# Binding a META domain protein with a helical minibinder

A leucine, the second of two that follow a proline, lies on a loop of the META domain-containing protein from Haloactinopolyspora. The surface around it includes glycine-bearing strand segments and several charged side chains. This protein is the target, and its partner is a helical minibinder of 76 residues.

Target sequence: MRRLRILAAVASIALIAACGGNDDQTTAVPEDGSGSTSAGEPTGDGTDTSTTPVAGNTWVVQRVKTADASIKAKQDLGAYLQITKDGDVEGNTSCNGFGGSAEVGDGVVTFEPLLATKKACSGKRGDLDTAILGVLQGKVETEISGDTMTMTNTDGATLTFTIGEPPATEM

Starting binder sequence: SEEYRRFVRRIIQRFVRFFRRKYREGKITKKQFKRLIRTAKFLVRHGEFKQLREYLKENYPNFDEEELDVLFRRLQ

Modelled complex:
Amino acid sequence: MRRLRILAAVASIALIAACGGNDDQTTAVPEDGSGSTSAGEPTGDGTDTSTTPVAGNTWVVQRVKTADASIKAKQDLGAYLQITKDGDVEGNTSCNGFGGSAEVGDGVVTFEPLLATKKACSGKRGDLDTAILGVLQGKVETEISGDTMTMTNTDGATLTFTIGEPPATEM
Amino acid sequence: SEEYRRFVRRIIQRFVRFFRRKYREGKITKKQFKRLIRTAKFLVRHGEFKQLREYLKENYPNFDEEELDVLFRRLQ
């Protein structure tokens, strides 16, 4: 019924307003306190390290599943995705290189329209090219379990990756 | 080869100088400048100069065509 999602909007704004006076007397204030930071030292550890982060790793494509097909990509094909901590995207579909930017959120990666080279490949490499670039658009639900990452787009197509290194290629 | 990498690096710097000038002139934002550098590095490393020129025309129509002609001289 009245899902009160309204709450969500309220929540975000209210907290900031509470700190409105920070410029006045807030020299020391708990900026430490904001000091999120005083807790903040823990930044280095408390994070759940059981999950490999999306950013900063090389994700080697293992499979793409769409409504019409399931295509395996052996590691020697060289299809991969990298996203830096700054959101820079670089990868390869086994046929084309691609690049651009994305925003990594909690459980989701949002891709800006990616650029890809325009090589024409036939067979499996062409099929992977089309399928991979088709998944990596817009908001993509992202789950990581151990060293495996699965991205699912709004059409339900999925990409499965494992952590690894791209082939010794000219990146 | 190392000579090839130096060549590519020189070409990338040519584009970086052009984009830095556009940023200083206020014709692009800092965010656009970073995106342009990223895009140029990607496409230059792949030898895709035609695609890079098309990208600039489509996404930055305020760039002067004659300046683009000079920028891309001998690269297509």

All structures here are modeled, so every effect on binding is a prediction rather than a measurement. Each step makes one or two replacements in the best binder so far, called the reference. The first reference is the starting design, which has no reliably predicted position on the target.

## Step 1: K34R

The K34R variant should, by prediction, bind the target about as well as the reference. The replacement keeps the positive charge at this position on the binder's helix 2, exchanging an amine for a broader guanidinium group. Neither design docks convincingly, so there are no contacts to compare, and K34 stays.

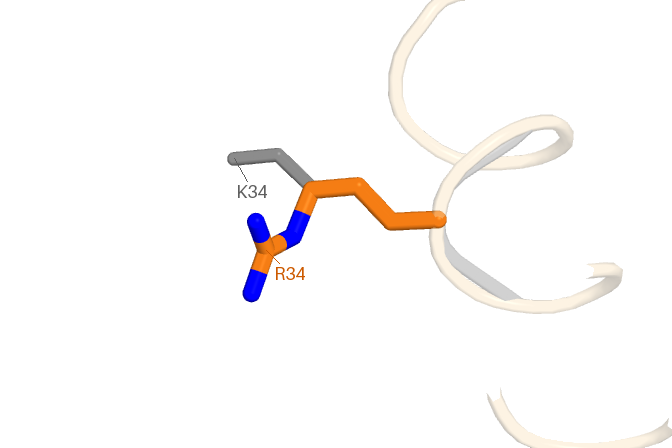
K34R, with the old binder laid onto the new pose, has the old side chain in gray and the new in orange; target residues, blue in close-ups, are too distant to appear. The close-ups each come from a single predicted structure, whose polar contacts are dashed; only those that persist from model to model count as bonds in the text.

## Step 2: Q51S

It seems from the modeling that Q51S, when placed in the reference, is unfavorable to binding. Serine keeps this helix 3 position polar but has much less reach than glutamine. With neither complex well defined, contacts cannot explain the decline. Q51 is retained.

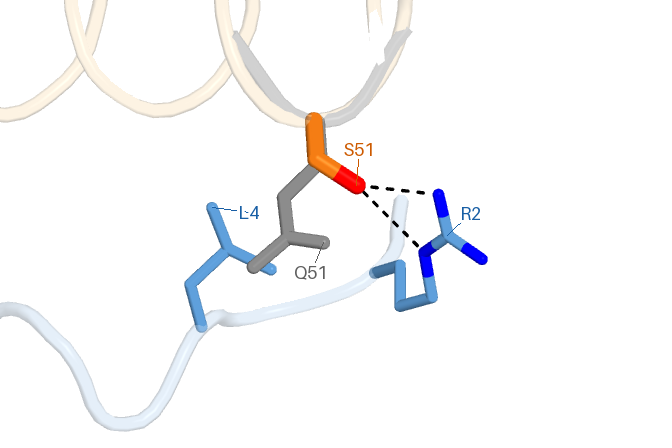
Q51S is shown with target residues R2 and L4, the old binder laid onto the new pose.

## Step 3: Y55E

The Y55E variant's predicted binding outperforms that of the reference. A flexible carboxylate replaces an aromatic ring on helix 3, and the binder now takes up a definable position, with E55 just grazing the target's L115. So faint a contact hardly explains the gain, although a charged group may suit a partly solvated rim better than a bulky ring does. This variant becomes the reference.

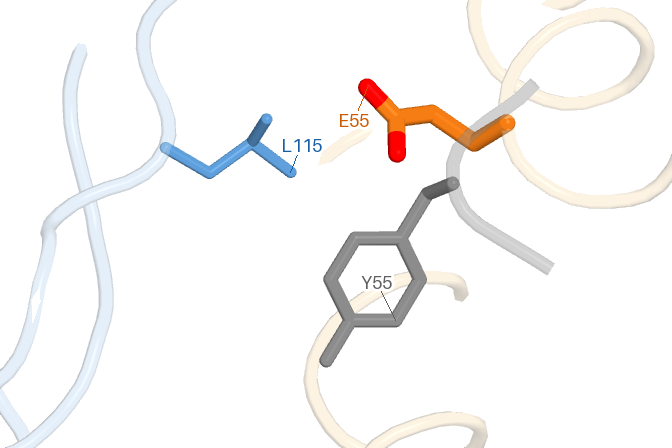
Y55E is shown with target residue L115.

## Step 4: I37V

Given I37V, binding is expected to be essentially unaltered. The replacement removes one carbon from a helix 2 side chain that has no persistent contact with the target in either form. The modeled binder changes position without benefit, and I37 stays.

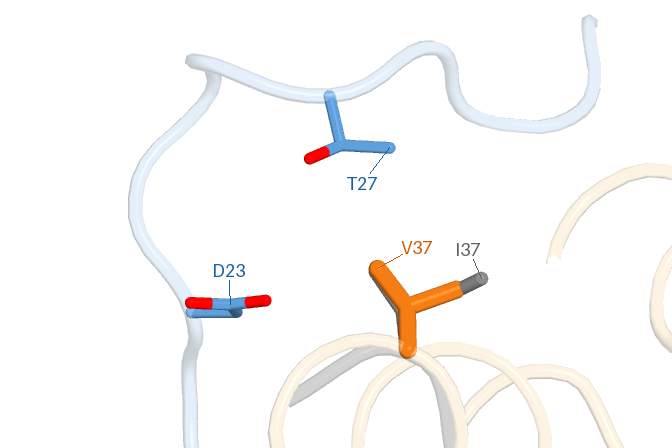
I37V is shown with target residues D23 and T27, the old binder laid onto the new pose.

## Step 5: F72I

On this prediction, F72I would make little difference to binding. Neither side chain at this helix 4 position engages the target consistently. The binder moves and its E54 gains a salt bridge to the target's K118, a reminder that a new ion pair need not bring a net advantage. The reference is unchanged.

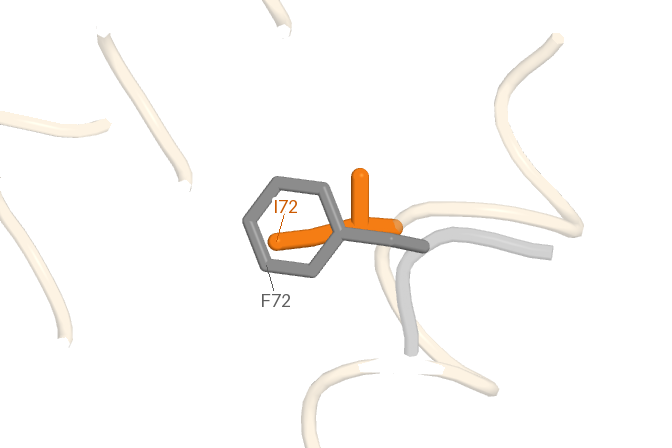
F72I is shown with the old binder laid onto the new pose and no target residue near enough to draw.

## Step 6: T39I/F42L

Were the binder to take on T39I/F42L, the predicted result would be an improvement in binding. Both positions lie on helix 2. Threonine and isoleucine at 39 each rest against the target's L115, but isoleucine offers it a wholly nonpolar surface. The binder's F42 covers target residues G97, F98, G99, L115, A116 and T117, while the smaller L42 keeps to G97, F98, L115 and T117. The binder's R45 also gains a salt bridge to the target's E90.

A better nonpolar fit may let the helix seat more favorably, though this step cannot divide the credit between the replacements. Both are carried forward.

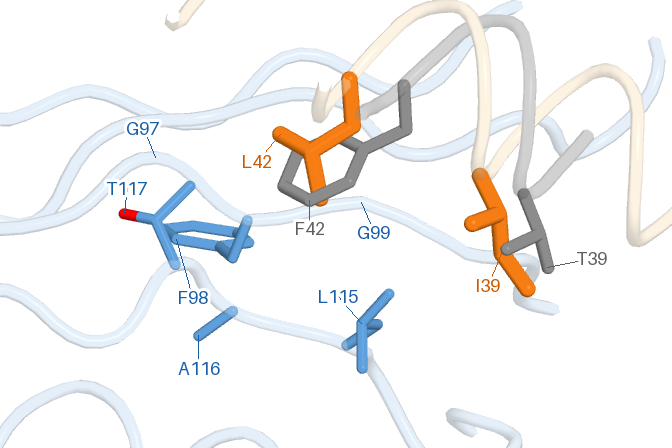
T39I/F42L is shown with target residues G97, F98, G99, L115, A116 and T117.

## Step 7: R35W/Q51L

The R35W/Q51L variant is predicted to bind far less tightly than the reference. Beforehand, R35 on helix 2 brushes the target's P113 and L115, while Q51 on helix 3 hydrogen-bonds to the target backbone at A116 and lies against K118. Afterward, no dependable docking remains. Leucine cannot supply that side-chain hydrogen bond, and tryptophan adds bulk while removing a charge. Either could be responsible, and neither is kept.

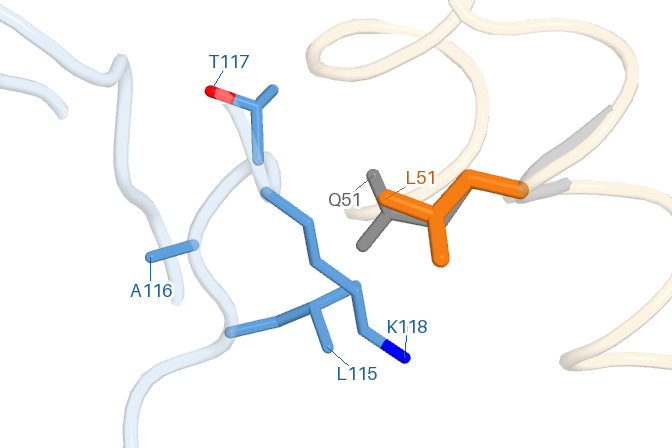
Q51L is shown with target residues L115, A116, T117 and K118, the variant laid onto the earlier pose.

## Step 8: V16R/I37V

In the model, V16R/I37V seems inconsequential for binding. Position 16 on helix 1 and position 37 on helix 2 form no lasting target contacts before or after. That may be why even an added charge matters little, although the binder does reposition. The pair is not adopted.

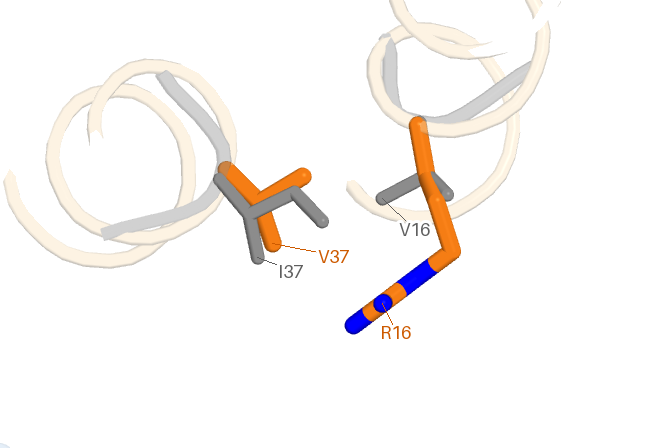
V16R/I37V is shown with the old binder laid onto the new pose and no target residue within drawing range.

## Step 9: E55M

The E55M variant's computed binding falls far short of the reference. By now E55, on helix 3, rests against the target's L115. Methionine might look a natural partner for leucine, yet it loses steady contact with the target as the binder shifts. Taken with the earlier tyrosine, this suggests that glutamate's charge or polarity matters here, though no salt bridge accounts for the preference. E55 stays.

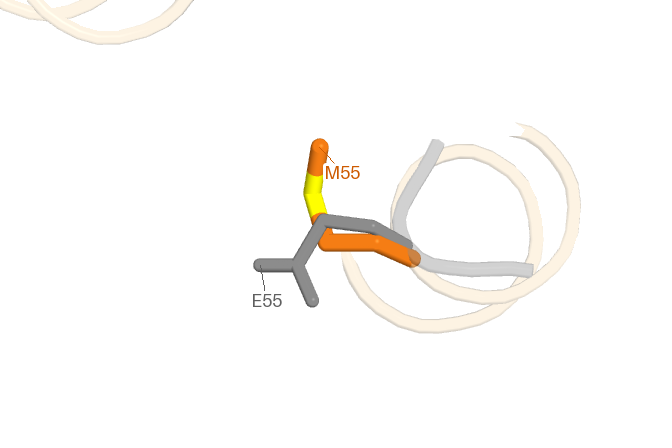
E55M is shown with the old binder laid onto the new pose and no target residue close enough to appear.

## Step 10: L43I

Given L43I, the model would expect greatly diminished binding. L43 on helix 2 lies against the target's L115, whereas the isoleucine variant has no well-defined complex. The two side chains are nonpolar isomers, so the likely cause is shape: branching next to the backbone may spoil the fit, and it is also less favorable in a helix. L43 is retained.

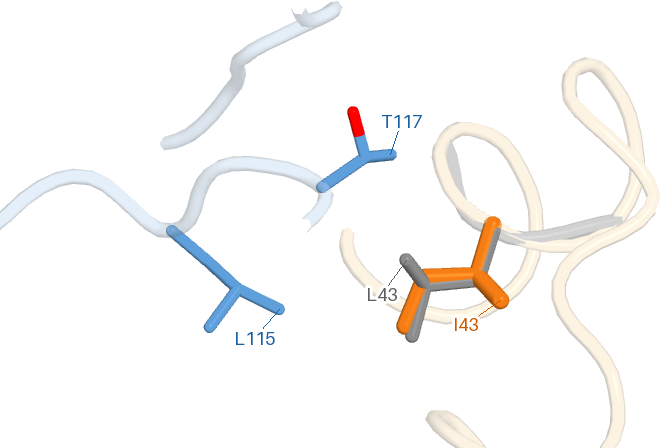
L43I is shown with target residues L115 and T117, the variant laid onto the earlier pose.

## Step 11: L43Q/Q51D

On this prediction, L43Q/Q51D would make binding much weaker. Glutamine puts a polar amide where L43 meets the target's L115. Aspartate is shorter than Q51 and, when charged, cannot donate a side-chain hydrogen bond, so it may fail to engage the target backbone at A116. The binder can no longer be placed reliably, and the two effects cannot be separated. Both replacements are dropped.

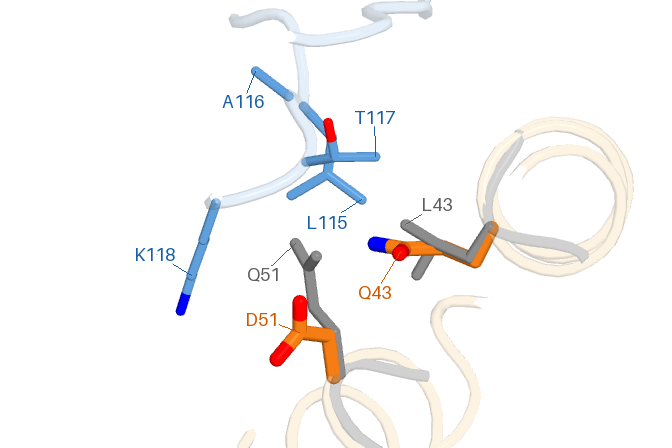
L43Q/Q51D is shown with target residues L115, A116, T117 and K118, the variant laid onto the earlier pose.

## Step 12: Q51Y/E55F

Were the binder to take on Q51Y/E55F, the expected result would be a large loss of binding. In the reference, these polar helix 3 residues meet the target loop, Q51 at A116 and K118, and E55 at L115. With two aromatic rings in their place, no credible arrangement emerges. Crowding or lost polar interactions could explain this, but neither replacement is tested alone. The reference stands.

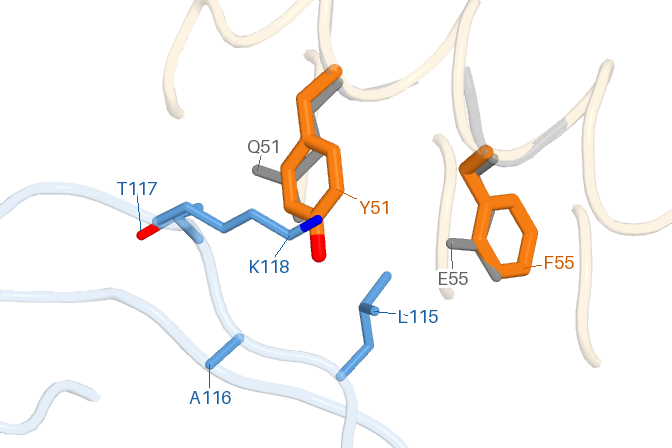
Q51Y/E55F is shown with target residues L115, A116, T117 and K118, the variant laid onto the earlier pose.

## Step 13: K27I

The K27I variant should, as modeled, bind about as tightly as the reference. Position 27 lies in a binder loop, and neither residue maintains contact with the target. The binder shifts and its Y4 parts from the target's M171, which suggests that this contact is dispensable. K27 stays.

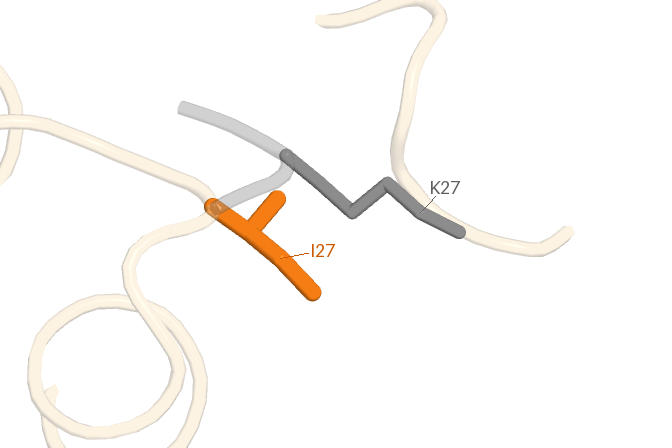
K27I is shown with no target residue near enough to draw.

## Step 14: R38N

It seems that R38N, placed in the reference, is favorable to predicted binding. R38 on helix 2 lies against the target's D88 and G100 and forms a salt bridge with D88. Asparagine keeps both neighbors but trades the ion pair for hydrogen bonds to D88 and to the backbone of G100. As the binder adjusts, its K34 gains a hydrogen bond to the target backbone at D86.

A short amide may fit this spot more precisely than a long, flexible arginine, with less motion to give up on binding. The variant becomes the reference.

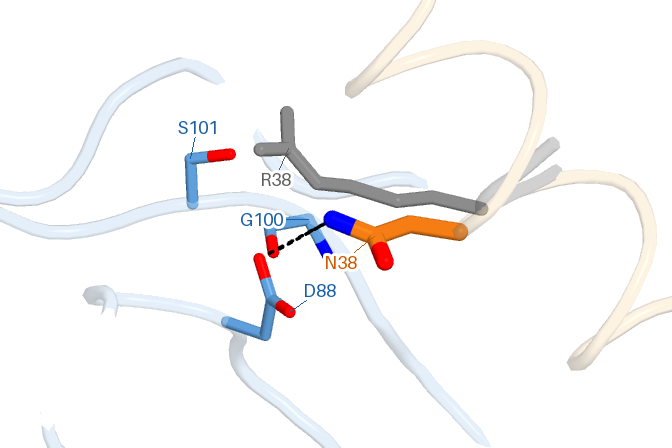
R38N is shown with target residues D88, G100 and S101.

## Step 15: L42F

The L42F variant's predicted binding underperforms the reference by a wide margin. L42 on helix 2 now meets the target's G97, F98, L115, A116 and T117. Restoring phenylalanine keeps these and adds G99, but the binder moves. Its N38 loses the hydrogen bonds to the target's D88 and G100, and its K34 loses the bond to the target's D86.

The larger ring may hold the helix out of position for those bonds. This reversal isolates a preference for leucine over phenylalanine, at least in the present background, and L42 stays.

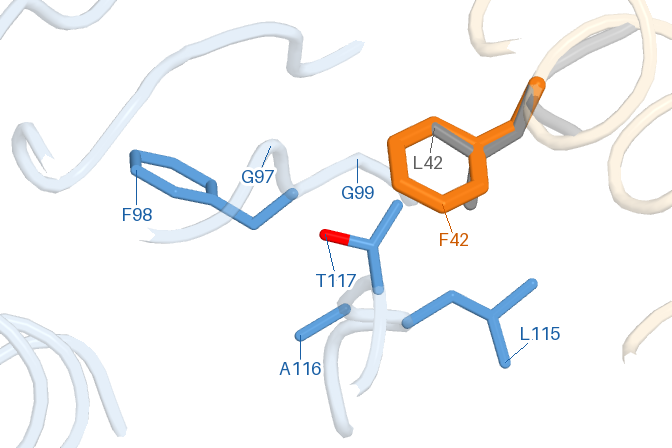
L42F is shown with target residues G97, F98, G99, L115, A116 and T117, the old binder laid onto the new pose.

## Step 16: R35Q/H46N

Given R35Q/H46N, binding is expected to be sharply diminished. Both positions are on helix 2. R35 hydrogen-bonds to the target backbone at P113 in the reference, whereas the shorter Q35 finds no regular partner. N46 still touches the target's T117, as H46 does. The binder shifts, and its N38 loses the bond to the target backbone at G100. The missing backbone bonds are a plausible cause, but a contribution from H46N cannot be excluded. Neither replacement is kept.

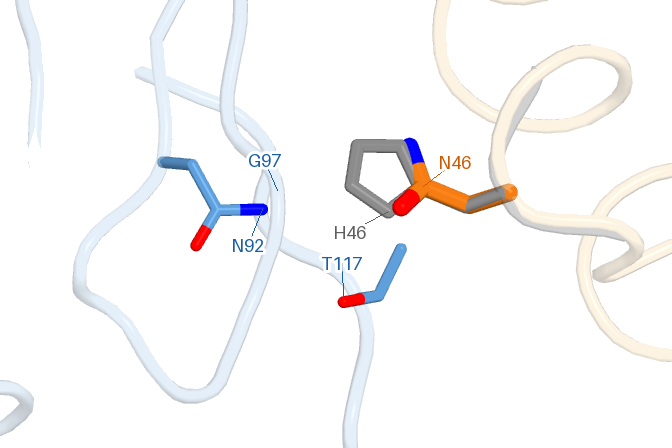
H46N is shown with target residues N92, G97 and T117, the old binder laid onto the new pose.

## The resulting design

The best design overall is the one from step 14, carrying R38N/T39I/F42L/E55 in place of the original residues, the last through Y55E. It is predicted to bind far better than the starting design, and its interface is modeled with confidence.

Final binder sequence: SEEYRRFVRRIIQRFVRFFRRKYREGKITKKQFKRLINIAKLLVRHGEFKQLREELKENYPNFDEEELDVLFRRLQ

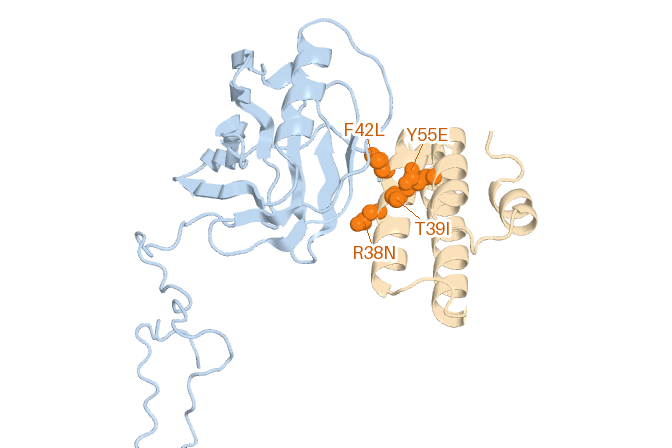
The whole final complex has the target in pale blue and the binder in pale orange, with side chains that differ from the start as orange spheres.

## What this target wants from a binder

The predictions favor a compact aliphatic patch around the target's L115, supplied by I39, L42 and L43 on helix 2. Shape appears to matter as much as hydrophobicity: leucine is preferred to phenylalanine at 42, which also covers the target strand at G97 and F98, and to isoleucine at 43. The separate contribution of I39 is untested.

Around that patch, they favor polar side chains that reach the target's backbone. The binder's R35 bonds to P113, its N38 to G100, its Q51 to A116 and its K34 to D86. Of these, the short amide at 38 has the most direct support. The binder's K31, K34 and R45 add salt bridges to the target's E112, D88 and E90, respectively, while its H46 and E48 rest against the target's T117. At binder position 55, glutamate is preferred to tyrosine or methionine.

The predictions argue against making the polar positions on helix 3 hydrophobic, shortening Q51, or enlarging the central patch at the expense of nearby hydrogen bonds. The replacements tried away from the interface, at binder positions 16, 27, 37 and 72, leave predicted binding about the same.